The target is a DUF6913 domain-containing protein from Belliella.

Target sequence: MKIIKDEFIKSEIRKTRHLNTRKIAFPNTIHSVGILANDLQSFEQASDHLKVYFGENLKIDGYHGSILGYENEISSHDFSISGKPNEKILGFLSQNFDFIIVPTLKLSPYLLYLLVNSSCGFKIGFYSNENKEYLDLMIESQSKETETTIQQLLENFLKVKSAC

Starting nanobody, numbered sequentially along the chain: QVQLQESGGGLVQAGGSLRLSCAASGTLSIYRRAGWYRQAPGKEREFVATISNDGSTLYADSVKGRFTISRDNAKNTVYLQMNSLKPEDTAVYYCAVREPGSVNDKYWGQGTQVTVSS

All structures and binding changes described here are computational predictions, not experimental observations.

## Round 1: R33Y and P100N

With R33Y and P100N in place, the nanobody was predicted to bind far worse than the starting design. R33 in CDR1 had formed a salt bridge with target D48, and P100 in CDR3 had rested against target Y70. The variant could not be placed reliably. Losing the positive charge or proline's rigidity could each have been responsible.

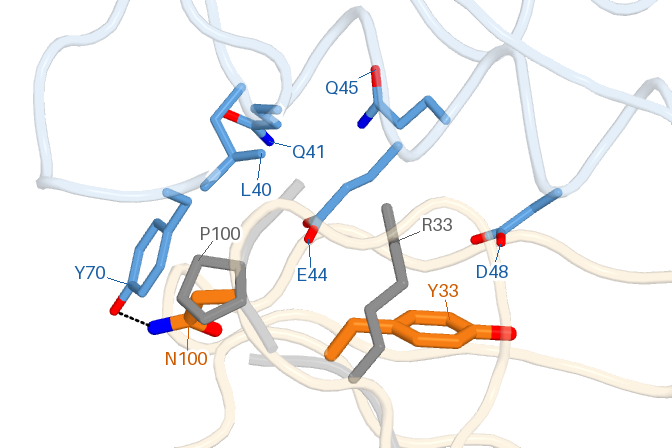
R33Y and P100N near target E44, D48 and Y70, with old side chains gray, new ones orange and target residues blue. Dashes in these pictures mark polar contacts in a single prediction; the text counts only contacts that most of the models share.

## Round 2: L58Y

L58Y was expected to leave the nanobody less able to bind. In CDR2, leucine had lain against target D48, H49 and V52, whereas tyrosine met target H49 and Q151. The pose shifted and binder D54 lost its hydrogen bond to target Q41, suggesting that the ring fitted this helical surface poorly.

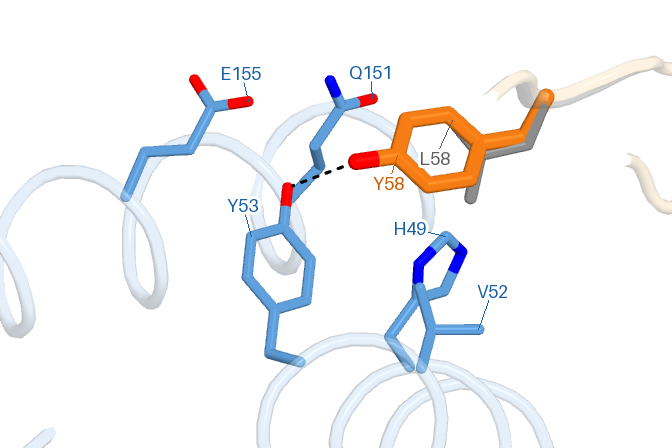
L58Y near target H49, V52 and Q151, with the old binder overlaid on the new pose.

## Round 3: G101L

With G101L, the predicted hold on the target loosened sharply. This CDR3 glycine had hydrogen-bonded through its backbone to target E44, and the leucine variant found no convincing binding mode. A side chain may have crowded the site or restricted the loop's conformation.

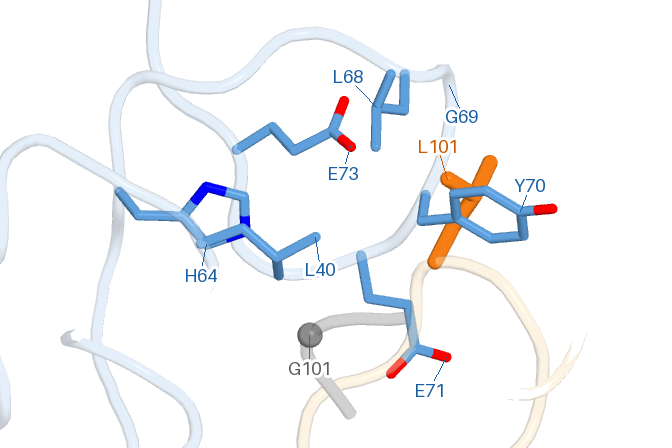
G101L overlaid on the earlier design's pose, near target L40, H64 and Y70.

## Round 4: R32T and V103I

With R32T and V103I, the nanobody appeared in the model to outbind the starting design, and it became the current lead. In CDR1, threonine replaced arginine's salt bridge to target E44 with a hydrogen bond and gave up contact with target L40. In CDR3, isoleucine kept valine's contacts with target F43 and I60 and its backbone hydrogen bond to target K51. The extra carbon may have filled that hydrophobic patch better, but neither swap was tested alone.

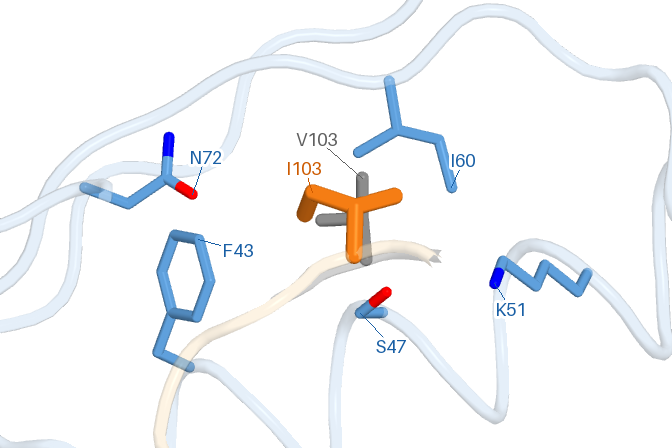
V103I beside target F43, K51 and I60.

## Round 5: G101N

G101N was predicted to leave the nanobody much less able to bind than the current lead. Glycine's backbone had bonded to target E44, but with asparagine no dependable pose emerged. A polar side chain thus fared like leucine, pointing to space or backbone geometry as the constraint.

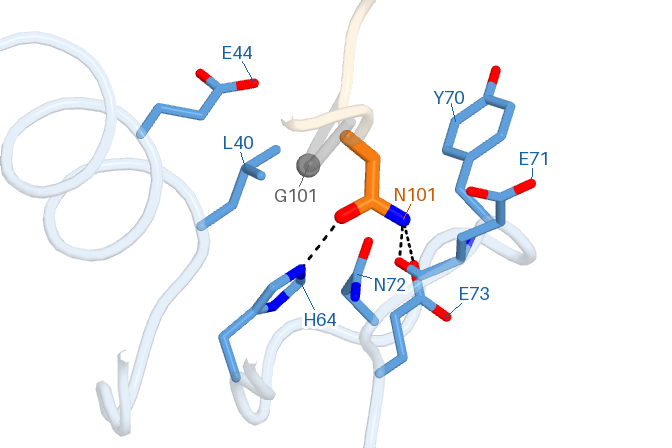
G101N near target E44, H64 and N72.

## Round 6: L58D

With L58D, the computed grip weakened greatly, and the complex could not be modelled with confidence. Aspartate removed leucine's nonpolar surface from beside target H49 and V52, and probably brought a repelling charge close to target D48.

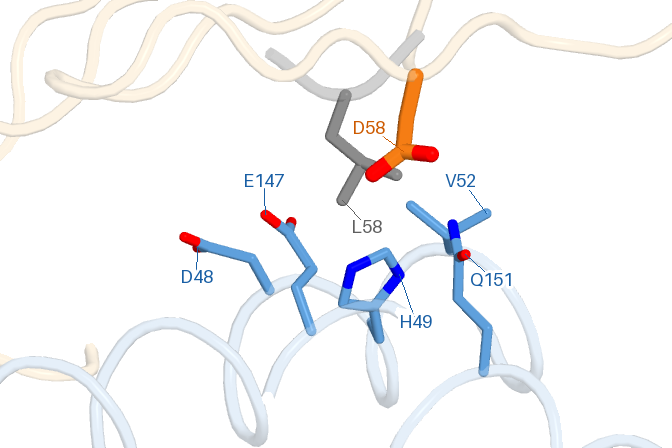
L58D near target D48, H49 and V52.

## Round 7: L58F and P100H

Carrying L58F and P100H, the nanobody was predicted to underperform the current lead. Like tyrosine, F58 left target D48 and V52, touching target H49 and Q151. H100 kept proline's contacts with target L40 and Y70 and added a hydrogen bond to target E44, while the binder's own framework E44 lost its bond to target N57. The echo of round 2 made the phenyl ring a suspect, although histidine may have contributed.

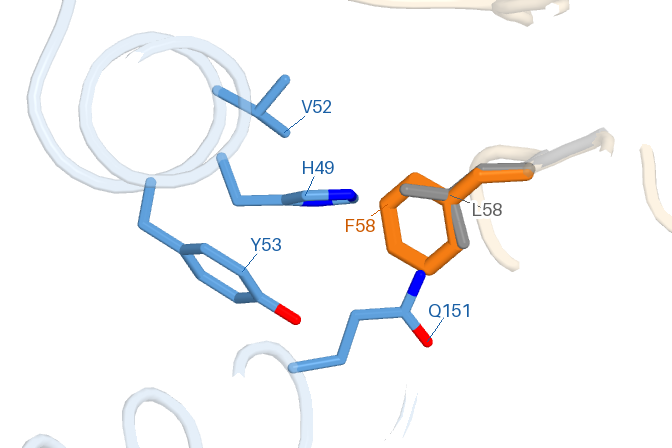
L58F near target H49, V52 and Q151, with the old binder overlaid on the new pose.

## Round 8: R33F and L58G

The R33F and L58G variant was expected to be far less able to bind, and its placement was uncertain. Phenylalanine could not reproduce arginine's salt bridge to target D48, and glycine had no side chain to cover target H49 and V52. Either loss might have sufficed.

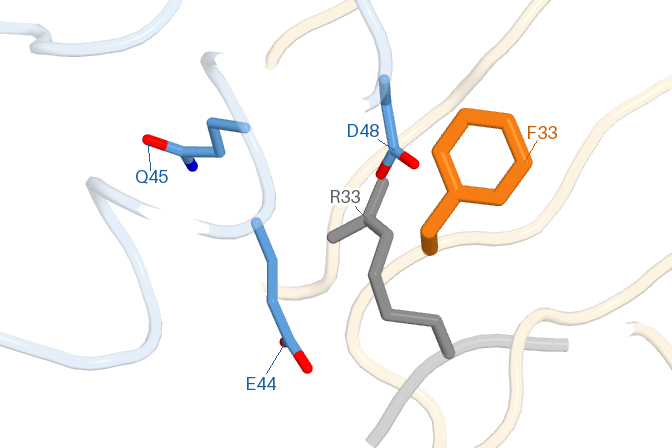
R33F near target E44, Q45 and D48.

## Round 9: D105A

With D105A, the predicted hold tightened, and the variant became the current lead. Neither residue at this CDR3 position touched the target consistently. Nearby, however, binder P100 gained a backbone-to-backbone hydrogen bond with target E71, binder G101 a backbone bond to target N72, and binder N104 a bond to target K51. These apparently outweighed lost contacts from binder T32 and E99. Removing the aspartate may have let the loop settle, or eased repulsion from an acidic surface.

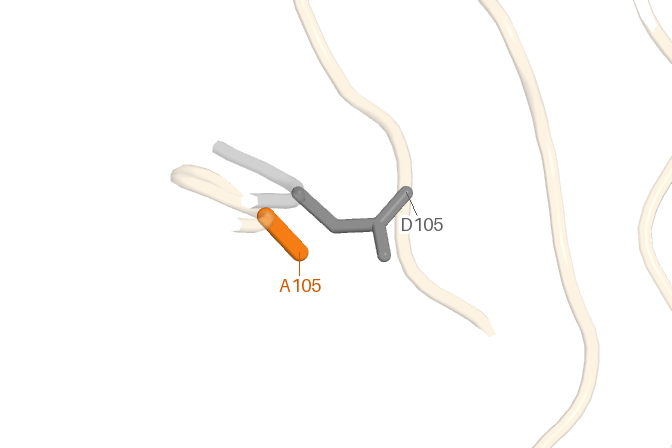
D105A, with no target residue close enough to be drawn.

## Round 10: E99R and S102R

With E99R and S102R in CDR3, the nanobody appeared in the model to fall short of the current lead. Position 99 made only glancing contact before and after, while R102 gave up serine's hydrogen bond to target E71. The pose shifted, giving binder R33 and R98 new salt bridges but pulling binder P100 off target Y70. Neither added arginine found a firm partner, despite the acidic neighbourhood.

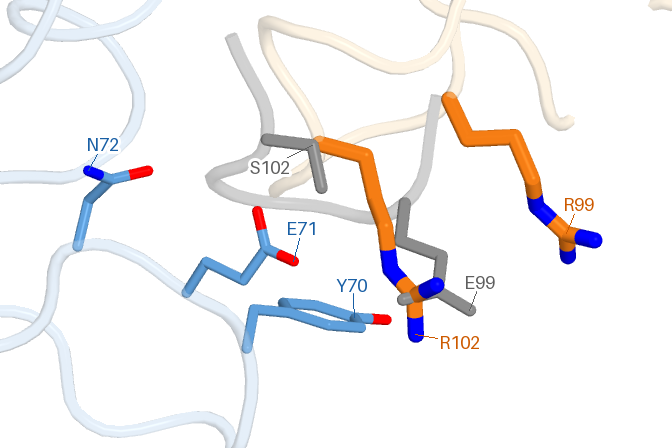
E99R and S102R near target Y70, E71 and N72.

## Round 11: R33K and N104F

R33K with N104F was predicted to leave the nanobody much less able to bind, and no trustworthy pose was found. R33 had formed salt bridges with target E44 and D48, and N104 in CDR3 had hydrogen-bonded to target K51. Lysine preserved the charge, whereas phenylalanine's side chain could not accept a hydrogen bond, making it the more drastic change.

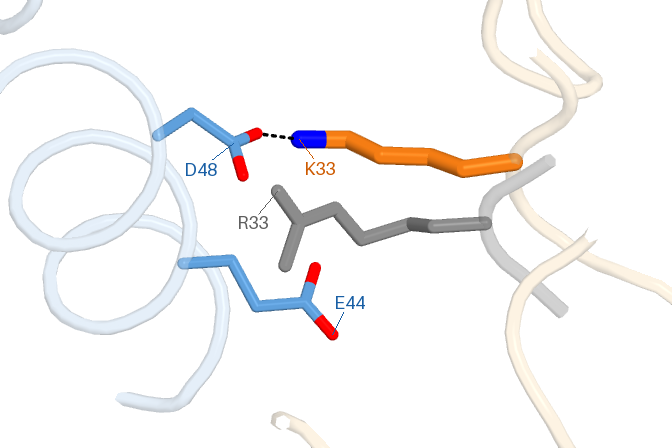
R33K beside target E44 and D48.

## Round 12: Y31V and R98Q

With Y31V and R98Q, the modelled hold loosened markedly. Y31 in CDR1 had only grazed target Y70, and valine made no lasting contact. R98 in CDR3 had paired with target D48, despite the like charge of target K51 nearby, while glutamine merely brushed them. The pose moved and binder P100 lost target Y70 and E71. The missing salt bridge seemed the likelier cause, though it was not isolated.

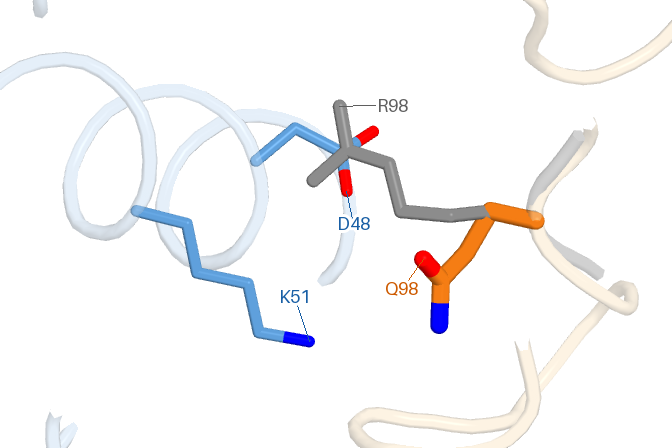
R98Q near target D48 and K51, with the old binder overlaid on the new pose.

## Round 13: R33K

With R33K alone, the nanobody was predicted to bind less well than the current lead. Lysine kept the salt bridge to target D48 but not the one to target E44, and binder G101 lost its bond to target N72. Arginine's broad guanidinium group probably spanned the acidic pair better. The milder decline implied that N104F had added to the loss in round 11.

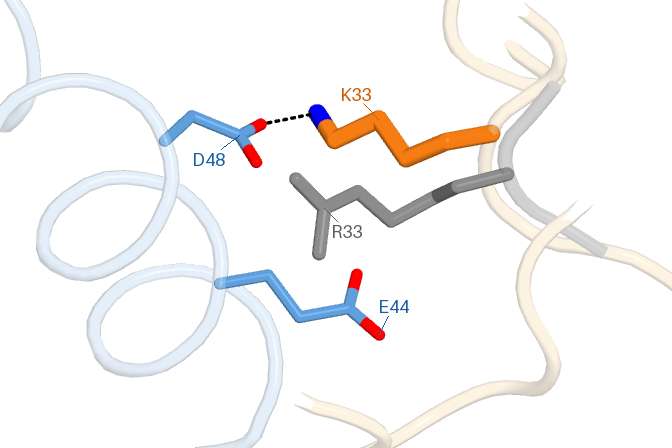
R33K beside target E44 and D48.

## Round 14: I103V and N104F

The I103V and N104F variant was expected to bind far more weakly, and it lacked a credible pose. I103 had lain against target F43, I60 and D61, while its backbone and N104 had hydrogen-bonded to target K51. Since valine had been accommodated in the starting design, suspicion again fell mainly on phenylalanine.

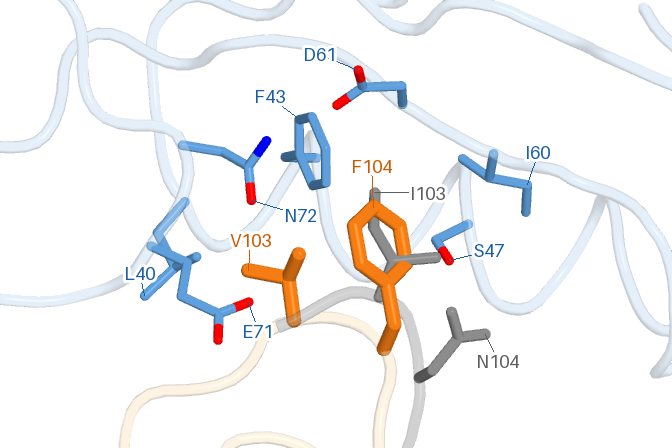
I103V and N104F near target F43, I60 and D61.

## Round 15: D54E and P100L

With D54E and P100L, the computed hold slackened. In CDR2, the longer glutamate lost aspartate's hydrogen bond to target Q41. L100 still touched target Y70 but lacked proline's backbone bond to target E71, and binder G101 let go of target N72 as the pose shifted. Proline may have been bracing the loop, though the swaps' effects could not be separated.

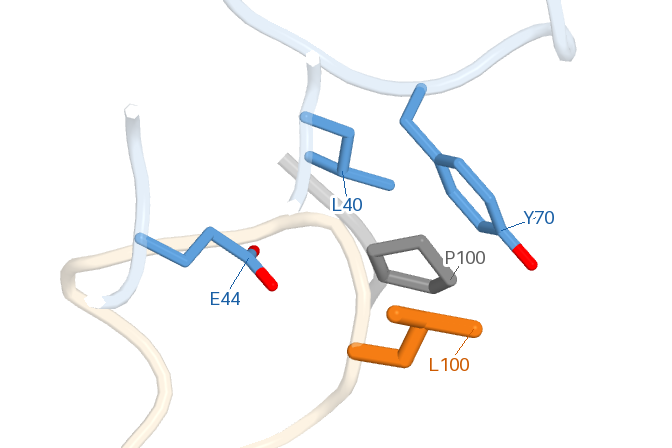
P100L near target L40, E44 and Y70.

## Round 16: G101D

With G101D in place, the nanobody was predicted to fall far below the current lead. Aspartate kept the backbone bond to target E44, touched target Y70 and N72, and hydrogen-bonded to target H64 and the backbone of target E71 and N72. Binder P100 lost its bond to target E71, but the contacts hardly explained so large a drop. As with leucine and asparagine, the loop may have needed glycine's small size or backbone freedom.

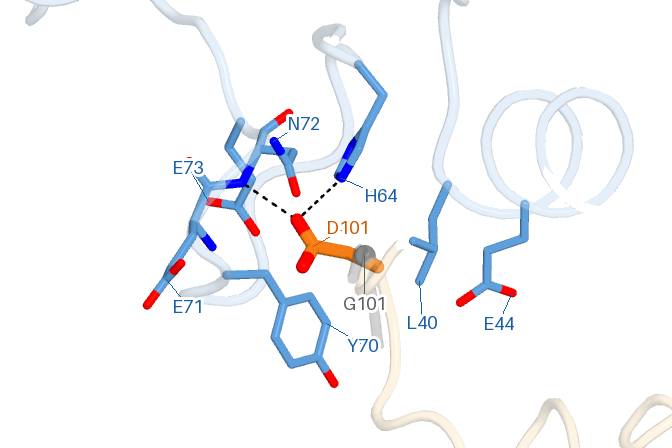
G101D near target E44, H64, Y70, E71 and N72.

## Round 17: D54S and S102A

D54S with S102A was expected to leave the nanobody better able to bind, and this became the current lead. The swaps gave up hydrogen bonds, from position 54 to target Q41 and from position 102 to target E71. Elsewhere, binder T32 bonded to target E44, binder S56 bonded to target E147, and binder P100 met target L40. Smaller side chains and less negative charge may have allowed closer seating, but neither swap could be credited alone.

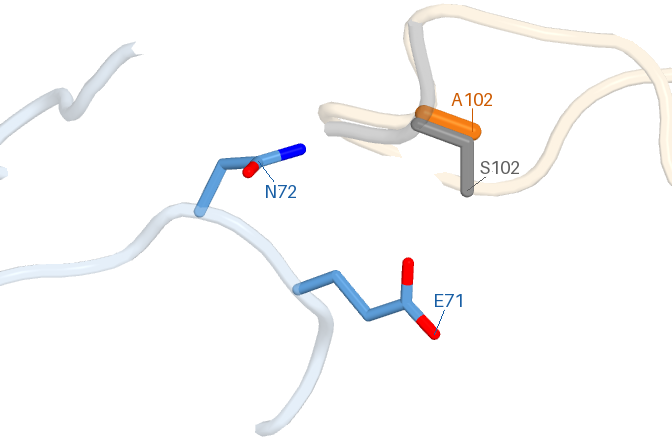
S102A near target E71 and N72.

## Round 18: S56R

With S56R, the predicted hold was essentially unchanged, so the swap was not kept. In CDR2, arginine replaced serine's hydrogen bond to target E147 with salt bridges to target E145 and E147, while binder P100 lost target L40. The cost of desolvating and ordering a long, charged side chain may have cancelled the benefit.

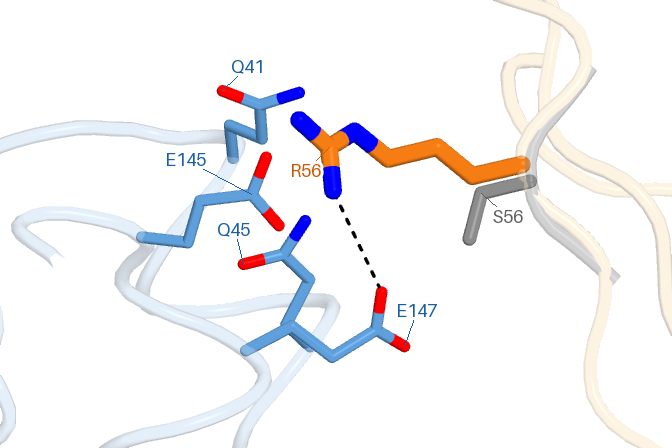
S56R near target E145 and E147.

## The final design and what the target wants

The best design came from round 17 and carried R32T, D54S, S102A, V103I and D105A. Its interface was modelled with confidence, and it was predicted to bind far better than the starting nanobody.

Final sequence: QVQLQESGGGLVQAGGSLRLSCAASGTLSIYTRAGWYRQAPGKEREFVATISNSGSTLYADSVKGRFTISRDNAKNTVYLQMNSLKPEDTAVYYCAVREPGAINAKYWGQGTQVTVSS

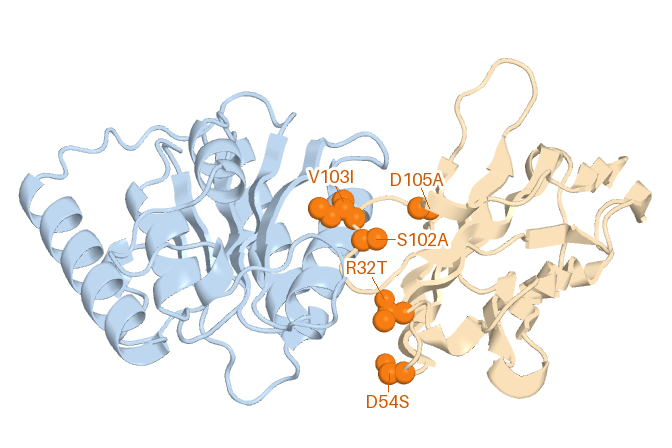
The final complex, with the target pale blue, the binder pale orange and side chains that differ from the start as orange spheres.

The predictions favored a binder that met the acidic helix bearing target E44 and D48 with arginine at 33 and probably at 98, and covered target H49 and V52 with leucine at 58. In CDR3 they favored proline at 100 against target L40 and Y70, glycine at 101, isoleucine at 103 against target F43 and I60, and asparagine at 104 for target K51. Of these, R33, L58 and G101 had the support of single swaps, while the rest were inferred from paired ones.

Around that core, the predictions favored small, uncharged residues at binder positions 32, 54, 102 and 105. They argued against every side chain tried at 101, aromatic or acidic residues at 58, lysine at 33 and probably phenylalanine at 104. Extra arginines and hydrogen bonds did not in themselves improve predicted binding.